The target is a DUF4142 domain-containing protein.

Target sequence: MKLHTHSLRVTGLALLLSMATVSAYAASPASFVENASAKGMAEIQTSQLAMDKSQSDDIKSFAQMMITDHTDANQKLGAIATGLNLKTASDAEMMDKAKKMILQYRDGSFDKAYAANQVKAHQQTIKLFQDEIKTSQTPELTAFAKETLPKLQDHLMMAKQLQAKYDK

Starting minibinder sequence: LDFSIFLDAEDIRELMKIFRKYAETADNEEIRRKFVRIDALYRRGEQESPEFKRLMLDLIRLVAAEMEKEAAEAQ

Computed backbone of the complex, before any changes:
Amino acid sequence: MKLHTHSLRVTGLALLLSMATVSAYAASPASFVENASAKGMAEIQTSQLAMDKSQSDDIKSFAQMMITDHTDANQKLGAIATGLNLKTASDAEMMDKAKKMILQYRDGSFDKAYAANQVKAHQQTIKLFQDEIKTSQTPELTAFAKETLPKLQDHLMMAKQLQAKYDK
Amino acid sequence: LDFSIFLDAEDIRELMKIFRKYAETADNEEIRRKFVRIDALYRRGEQESPEFKRLMLDLIRLVAAEMEKEAAEAQ
């Protein structure tokens, strides 16, 4: 006769405890300026690498558009930031080096890696801009985000077309 | 600066592969030492720790310098 029974009960109450800790890192004007300027600089830097490395006219044409459009956007953001006494990113250079390093050492062609990078980078930037529009704390930054978002969405669509072409 | 909006898990995984290569092949003790430490943190799932982030930035700088040296020597 066996006297031992083992029963493991998993309680569902553990899932309810996560609601008690809310991070204080909700979007802020300073956070948006810092992150948006850094994303724009990363686009300029990685697209400059594409101008240097790619042999493909469509990749180079897209890369030139990224340099032009993100330089313009970062200049507008910089003017707004100055007027609000906010700082743009100071440590984006190291993130740019990391992205370039990955692009140079990924398996497969540079063009394939760059197109995949552009899709992911723009998805991240679009989310950042959508969150600014949703929180709407600072009229000048919200207006900048609303003005810029359609161009970021156009960039993403083009990047997805490039990714589909070079993902063979 | 929000580290996670620049380097996702796939990016970190690719960087760790590159760092391992240079830790194993470059004649650079600082890269080797920092890689041993960051790899230990990575295996523990401590990618969000300040130490992991600091080592990541250090290794990006050091390995990028090795890459530039290799490129100059290939000329």
């Amino acid at each position: 006769m066996k006297l031992h029974t083992h029963s493991l009960r998993v309680t569902g109450l553990a899932l309810l405890l996560s609601m008690a800790t809310v991070s204080a890192y909700a979007a802020s004007p300073a956070s948006f300026v810092e992150n948006a300027s850094a994303k724009g600089m990363a686009e300029i830097q990685t697209s400059q690498l594409a101008m240097d490395k790619s042999q493909s006219d469509d990749i180079k044409s897209f890369a030139q558009m990224m340099i032009t459009d993100h330089t313009d956007a970062n200049q507008k953001l910089g003017a707004i930031a100055t007027g609000l006494n906010l700082k743009t990113a100071s440590d984006a250079e190291m993130m740019d080096k990391a992205k370039k390093m990955i692009l140079q050492y990924r398996d497969g062609s540079f063009d394939k890696a760059y197109a995949a990078n552009q899709v992911k980078a723009h998805q991240q930037t679009i989310k950042l801009f959508q969150d600014e529009i949703k929180t709407s704390q600072t009229p000048e930054l919200t207006a900048f985000a609303k003005e810029t978002l359609p161009k970021l969405q156009d960039h993403l669509m083009m990047a997805k077309q490039l990714q589909a072409k070079y993902d063979k | 600066l929000d580290f996670s909006i620049f380097l996702d898990a796939e990016d970190i995984r690719e960087l760790m592969k590159i760092f391992r290569k240079y830790a194993e092949t470059a004649d650079n003790e600082e890269i080797r030492r920092k890689f041993v430490r960051i790899d230990a943190l990575y295996r523990r799932g401590e990618q969000e720790s300040p130490e992991f982030k600091r080592l990541m930035l250090d290794l990006i700088r050091l390995v990028a310098a090795e890459m530039e040296k290799e490129a100059a020597e290939a000329q």

All structures and binding changes described here were predicted by computer, and none was measured in the lab.

The first candidate made two swaps in the binder's third helix, isoleucine 60 to methionine and valine 63 to serine. Ile60 had rested against target Met94, Lys97 and Ala98, and Val63 against target Met101. With these swaps, the binder ended up with about the same predicted binding. Met60 kept target Met94 and Ala98, while the small, polar Ser63 only grazed Met101, suggesting that the valine's contact was dispensable. The starting design remained the template, the best design so far and the base for further swaps.

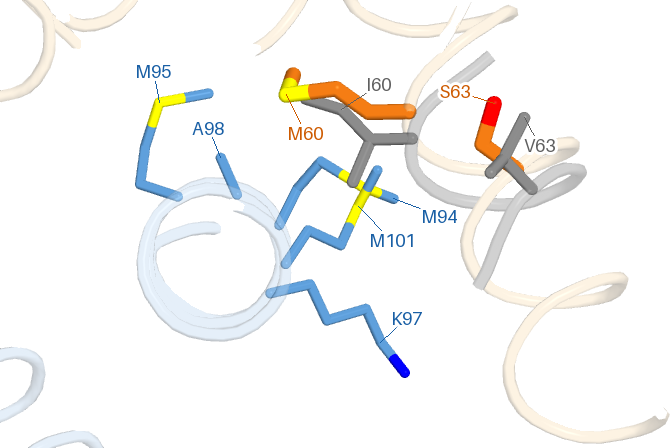
Isoleucine 60 to methionine and valine 63 to serine near target Met94, Lys97, Ala98 and Met101, with old side chains in gray, new ones in orange and the target in blue. Dashes in these pictures mark polar contacts in a single prediction; the description keeps to bonds found in a majority of the models.

In the binder's opening loop, the next candidate changed leucine 1 to asparagine and phenylalanine 6 to lysine. Leu1 had touched target Glu34 and Asp91, and Phe6 had lain against target Ala38, Lys39 and Met95. Carrying these swaps, the modelled complex appeared far less stable than the template, and the binder could not be placed reliably. Lost nonpolar contact, or a new positive charge beside target Lys39, may have been responsible.

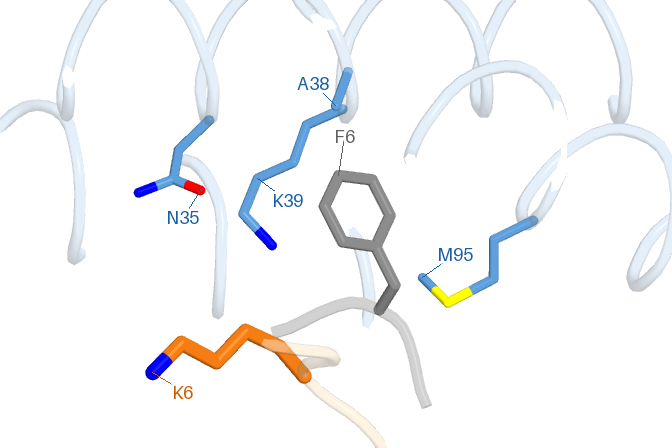
Phenylalanine 6 to lysine, with target Ala38, Lys39 and Met95.

Another candidate changed phenylalanine 6 to isoleucine and isoleucine 60 to leucine, at positions that met target Met95 and Met94, respectively. The pair was expected to leave binding about as it was, so the template stayed. Ile6 kept target Ala38, Met95 and a backbone hydrogen bond to Lys99, while Leu60 traded target Lys97 for Met101. Both positions seemed to accept a different nonpolar shape.

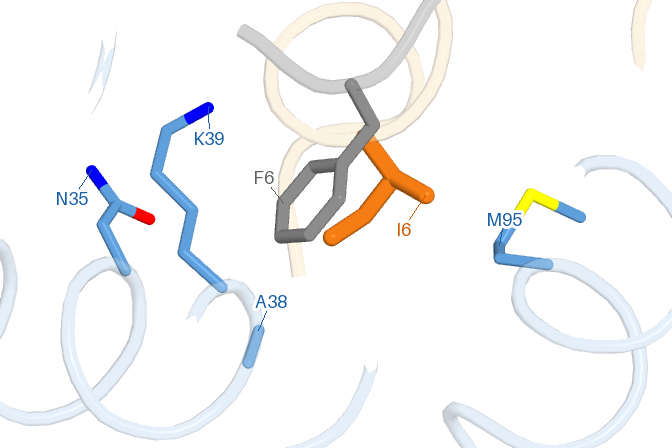
Phenylalanine 6 to isoleucine beside target Asn35, Ala38, Lys39 and Met95.

Next came leucine 7 to histidine and leucine 15 to tyrosine. Loop residue Leu7 had touched target Met95, and Leu15, in the first helix, had nestled among target Ala98, Met101 and Ile102. For predicted binding, the pair was very harmful, and no dependable arrangement emerged. Larger, more polar rings probably suited this greasy surface poorly, though either swap could have been the cause.

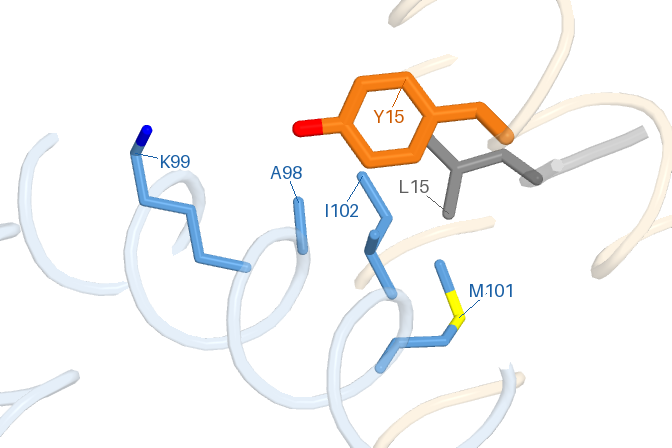
Leucine 15 to tyrosine among target Ala98, Lys99, Met101 and Ile102.

Phenylalanine 3 to histidine was paired with isoleucine 18 to methionine. Phe3 had leaned on target Met95 from the loop, and Ile18 on target Met101 and Tyr105 from the first helix. Following these swaps, the complex was predicted to be much less stable, with the binder's position uncertain. Methionine preserves nonpolar character, so the polar histidine beside target Met95 was the likelier cause.

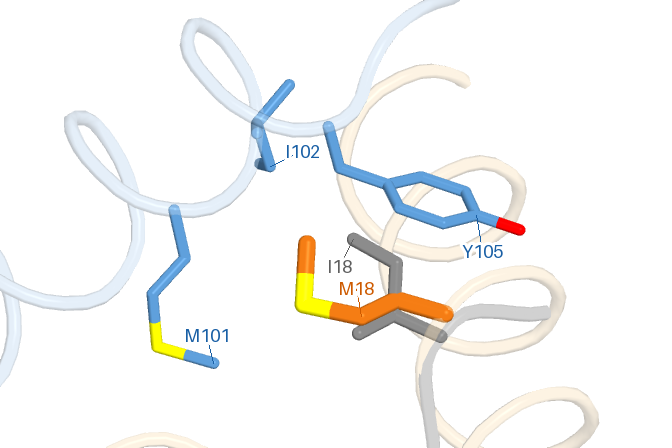
Isoleucine 18 to methionine, with target Met101, Ile102 and Tyr105.

The following candidate changed leucine 15 to isoleucine and isoleucine 60 to asparagine. The old side chains had both touched target Ala98, from different helices. This binder ended up with far worse predicted binding and no trustworthy placement. Asparagine brought a polar amide to a greasy patch, and isoleucine's branch near the backbone may have fitted poorly at position 15.

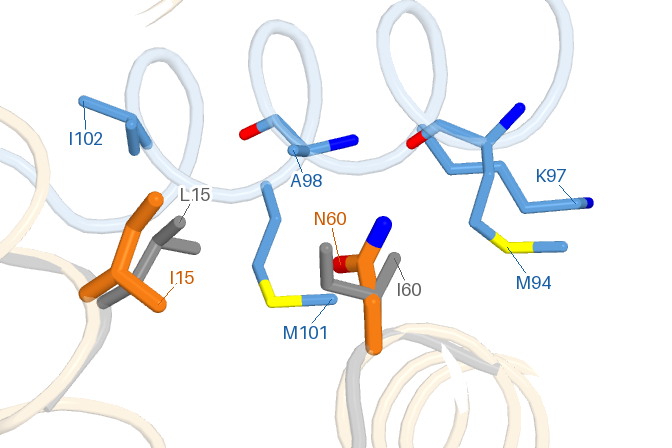
Isoleucine 60 to asparagine and leucine 15 to isoleucine, laid onto the template's pose near target Met94, Ala98, Met101 and Ile102.

Then came glutamate 14 to aspartate, in the first helix, where Glu14 had lain against target Ile102 and Arg106. Carrying this swap, the modelled complex appeared more stable, and the candidate became the template. Asp14 formed a salt bridge with target Arg106 and touched Tyr105. Binder Asp11 also paired with that arginine, binder Glu10 rested against it, and binder Lys17 reached target Tyr105. Shortening the acid by one carbon apparently positioned its charge better and let its neighbors settle in.

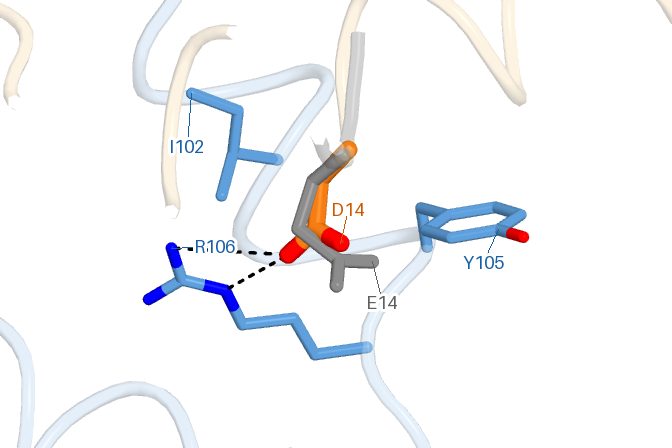
Glutamate 14 to aspartate beside target Ile102, Tyr105 and Arg106.

On this template, aspartate 14 to methionine came with isoleucine 18 to tryptophan. Asp14 had paired with target Arg106, and Ile18 had touched target Met101 and Tyr105. The swaps were expected to weaken binding sharply, and the binder found no convincing position. Methionine cannot form a salt bridge, and tryptophan may have been too bulky.

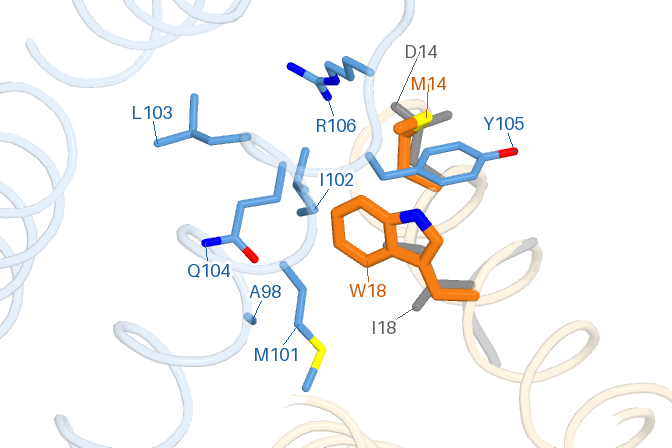
Isoleucine 18 to tryptophan and aspartate 14 to methionine, overlaid on the template's pose near target Met101, Tyr105 and Arg106.

Another candidate changed glutamate 10 to tryptophan and isoleucine 18 to threonine. Glu10, in the first helix, had touched target Arg106 and formed a salt bridge with Lys120, while Ile18 met target Met101 and Tyr105. For predicted binding, the combination was severely harmful and left the placement unresolved. It removed both an acid facing positive charges and some nonpolar surface, and either loss could have mattered.

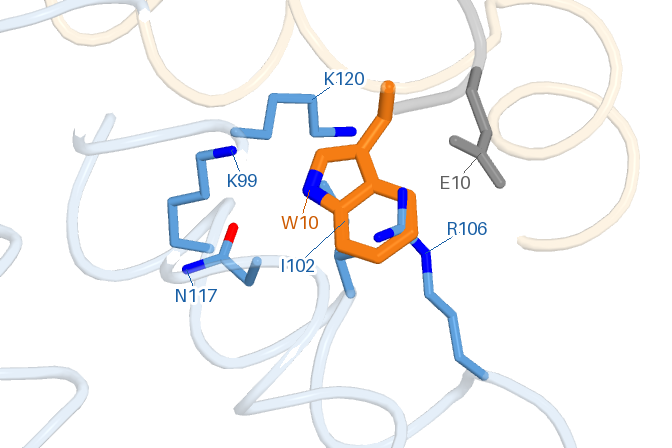
Glutamate 10 to tryptophan, set on the template's pose near target Lys99, Arg106 and Lys120.

Phenylalanine 6 to isoleucine returned, now with methionine 67 to phenylalanine. Phe6 had contacted target Ala38, Lys39 and Met95, and Met67, in the third helix, target Met101. Following these swaps, the complex was predicted to be more stable, and both entered the template. Ile6 added target Ala42, and Phe67 spanned target Met101 and Gln104. Binder Leu1 and Leu7 gained nonpolar contacts too, although binder Asp2 lost its hydrogen bond to target Asn35, Asp11 its salt bridge to target Lys120, and Leu15 its contact with target Met101. Closer nonpolar packing plausibly outweighed those losses, but neither swap was tested alone.

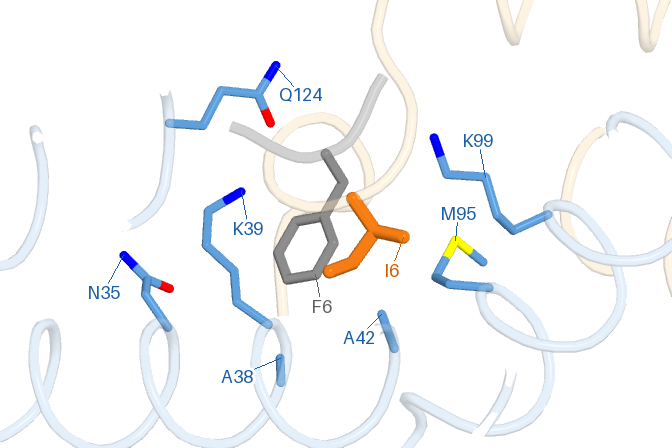
Phenylalanine 6 to isoleucine among target Ala38, Lys39, Ala42 and Met95.

Next were aspartate 8 to tryptophan and alanine 64 to glycine. Asp8, in the loop, had formed a salt bridge with target Lys120, and Ala64, in the third helix, had touched target Met101. The binder ended up with much worse predicted binding. Trp8 lay against target Lys120, Ala121 and Gln124 and hydrogen-bonded to the glutamine, while Gly64 scarcely reached Met101. Binder Glu10 lost contact with target Arg106, and binder Leu57 with target Met95. Glycine can loosen a helix, but the contacts did not clearly explain so large a drop.

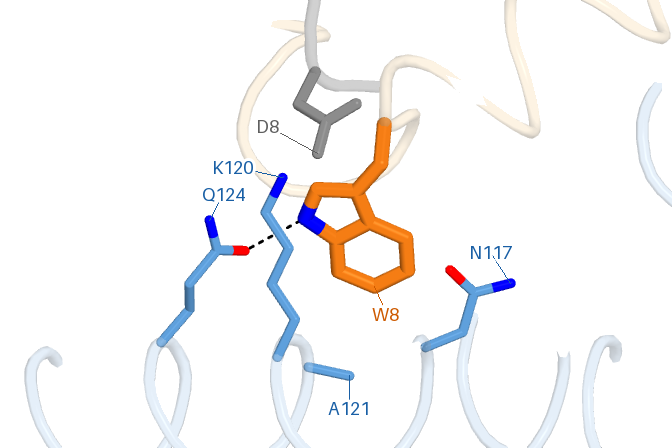
Aspartate 8 to tryptophan beside target Asn117, Lys120, Ala121 and Gln124.

The next candidate changed isoleucine 5 to glutamate. Ile5 had rested on target Asn35 and Lys39, with a backbone hydrogen bond to the lysine. Carrying this swap, the modelled complex appeared far less stable and had no reliable geometry. An acid might have suited that lysine, and no contacts were available to explain the result.

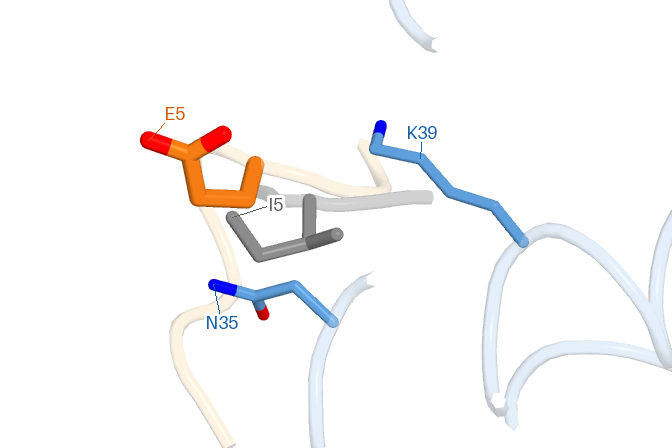
Isoleucine 5 to glutamate, with target Asn35 and Lys39.

Isoleucine 5 to glutamate was then combined with glutamate 10 to methionine, altering the residues that met target Lys39 and Lys120, respectively. The pair was expected to weaken binding greatly, and the binder's placement was again doubtful. Methionine gave up a salt bridge, but Glu5 alone had already produced a large drop, so its own effect was unclear.

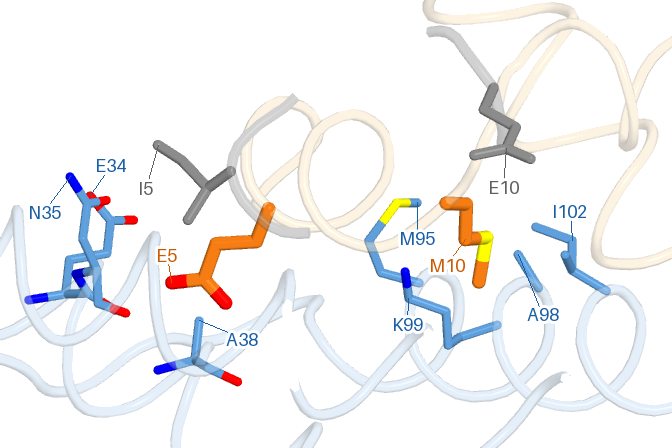
Isoleucine 5 to glutamate and glutamate 10 to methionine, superimposed on the template's pose with target Asn35, Ala38, Lys99 and Ile102.

Leucine 7 to alanine came with glutamate 10 to arginine. Leu7 had covered target Met95 and Ala98, and Glu10 had sat by target Arg106 and Lys120. For predicted binding, these swaps were highly harmful, yielding no credible arrangement. Alanine probably left a gap over the nonpolar patch, while arginine may have been repelled by the target's positive charges.

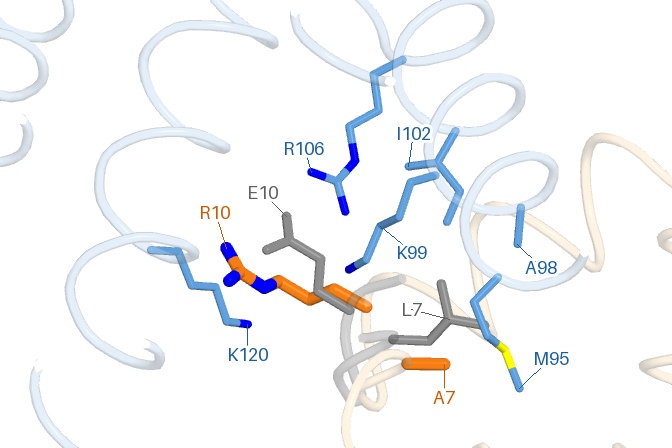
Glutamate 10 to arginine and leucine 7 to alanine near target Met95, Ala98, Arg106 and Lys120.

Another candidate combined isoleucine 18 to methionine with alanine 64 to glycine. Both old residues had touched target Met101, and Ile18 also met target Ile102 and Tyr105. Following these swaps, the complex was predicted to be about equally stable, and the template stayed. Met18 kept target Met101 and Tyr105, Gly64 only brushed target Lys97 and Met101, and binder Asp14 slipped off Tyr105. Both swaps were tolerated here, suggesting that neither alone explained the earlier drop it had accompanied.

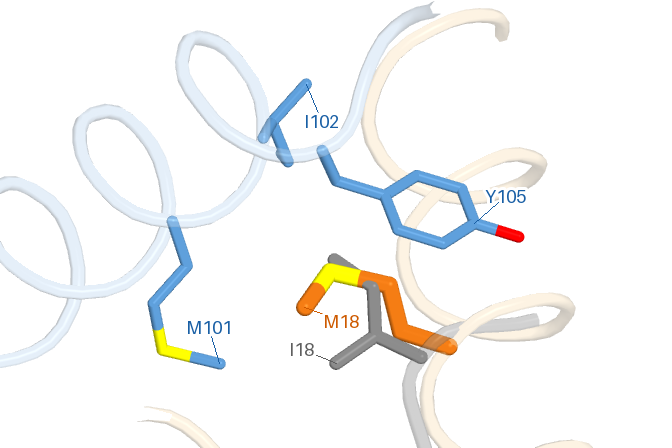
Isoleucine 18 to methionine against target Met101, Ile102 and Tyr105.

In the third helix, isoleucine 60 to glutamate was paired with phenylalanine 67 to valine. Ile60 had touched target Met94 and Ala98, and Phe67 target Met101 and Gln104. The binder ended up with far weaker predicted binding. Glu60 left target Met94 and lay against Lys97, Ala98 and Met101, while Val67 made no lasting contact. Binder Ala64 also lost target Met101, though Val63 gained it. A charge on the greasy patch and the missing ring could both have contributed.

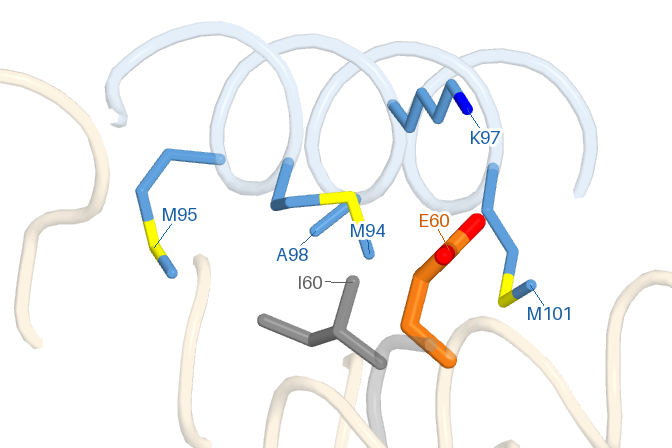
Isoleucine 60 to glutamate near target Met94, Lys97, Ala98 and Met101.

Then came isoleucine 18 to tryptophan and isoleucine 60 to tyrosine, at positions facing target Met101 and Met94, respectively. Carrying these swaps, the modelled complex appeared much less stable, with no well-defined placement. Both positions had accepted methionine, so the large, rigid rings may have crowded the interface.

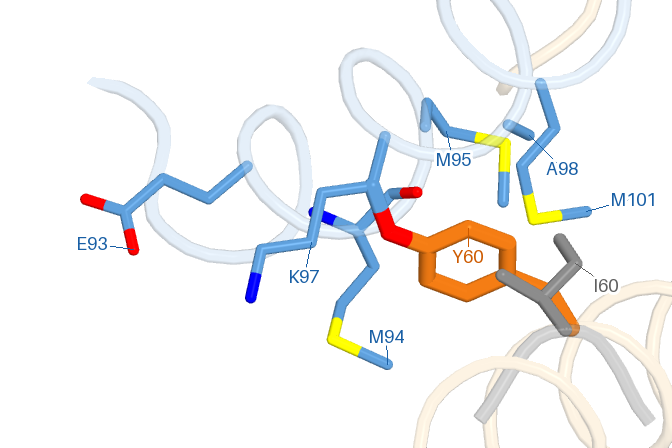
Isoleucine 60 to tyrosine, with target Met94, Lys97, Ala98 and Met101.

Isoleucine 5 to glutamate was next paired with aspartate 8 to tryptophan. In the loop, Ile5 had touched target Asn35 and Lys39, and Asp8 had paired with target Lys120. The swaps were expected to improve binding, and the candidate became the template. Glu5 kept the old contacts and added a salt bridge to target Lys39. Trp8 spread across target Asn117, Lys120, Ala121 and Gln124, while binder Glu10 lost contact with target Arg106. Each swap had previously appeared only in much poorer candidates. Perhaps the tryptophan anchored the loop so that the glutamate could pair with the lysine, though the contacts did not establish this.

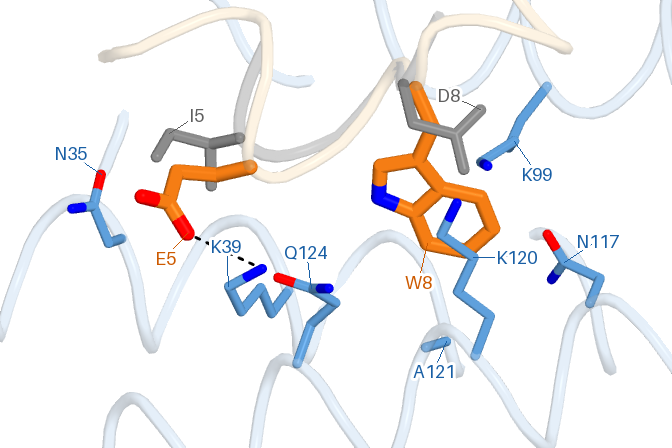
Aspartate 8 to tryptophan and isoleucine 5 to glutamate, with target Asn35, Lys39, Asn117, Lys120, Ala121 and Gln124.

That candidate was the best overall, carrying Glu5, Ile6, Trp8, Asp14 and Phe67. Its interface was modelled with confidence, and its predicted binding was far better than the starting design's.

Final sequence: LDFSEILWAEDIRDLMKIFRKYAETADNEEIRRKFVRIDALYRRGEQESPEFKRLMLDLIRLVAAEFEKEAAEAQ

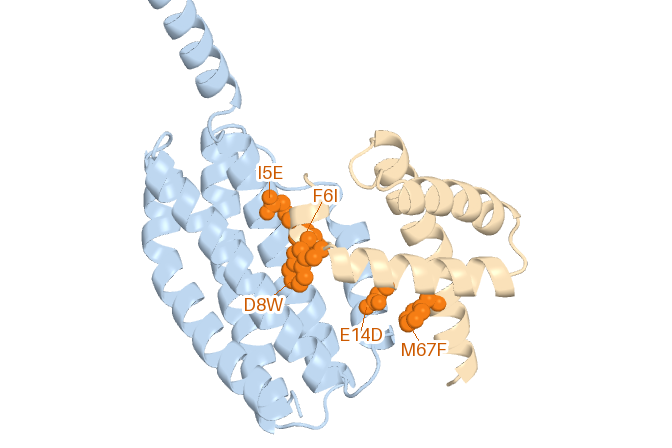
The final complex, with the target in pale blue, the binder in pale orange and the side chains that differ from the start as orange spheres.

The predictions favored a binder that covered target Met94, Met95, Ala98, Met101 and Ile102 with nonpolar side chains. Binder Phe3, Ile6, Leu7, Leu15, Ile18 and Ile60 supplied much of that cover, with Phe67 extending it to target Gln104. Positions 6, 18 and 60 tolerated some other nonpolar shapes, while the contacts at 63 and 64 seemed less important.

Around that patch, the predictions favored acids facing the target's positive charges: binder Glu10 for Lys120, Asp11 for Lys99 and Arg106, and the short Asp14 for Arg106. In the loop, they favored binder Glu5 by target Lys39 when accompanied by Trp8 across target Asn117, Lys120, Ala121 and Gln124.

The predictions argued against polar or charged residues on the nonpolar patch, large rings at binder positions 15, 18 and 60, small side chains at 7 and 67, and removing the acids at 10 and 14. Those warnings came from paired swaps, so they apply more firmly to the combinations than to any single residue.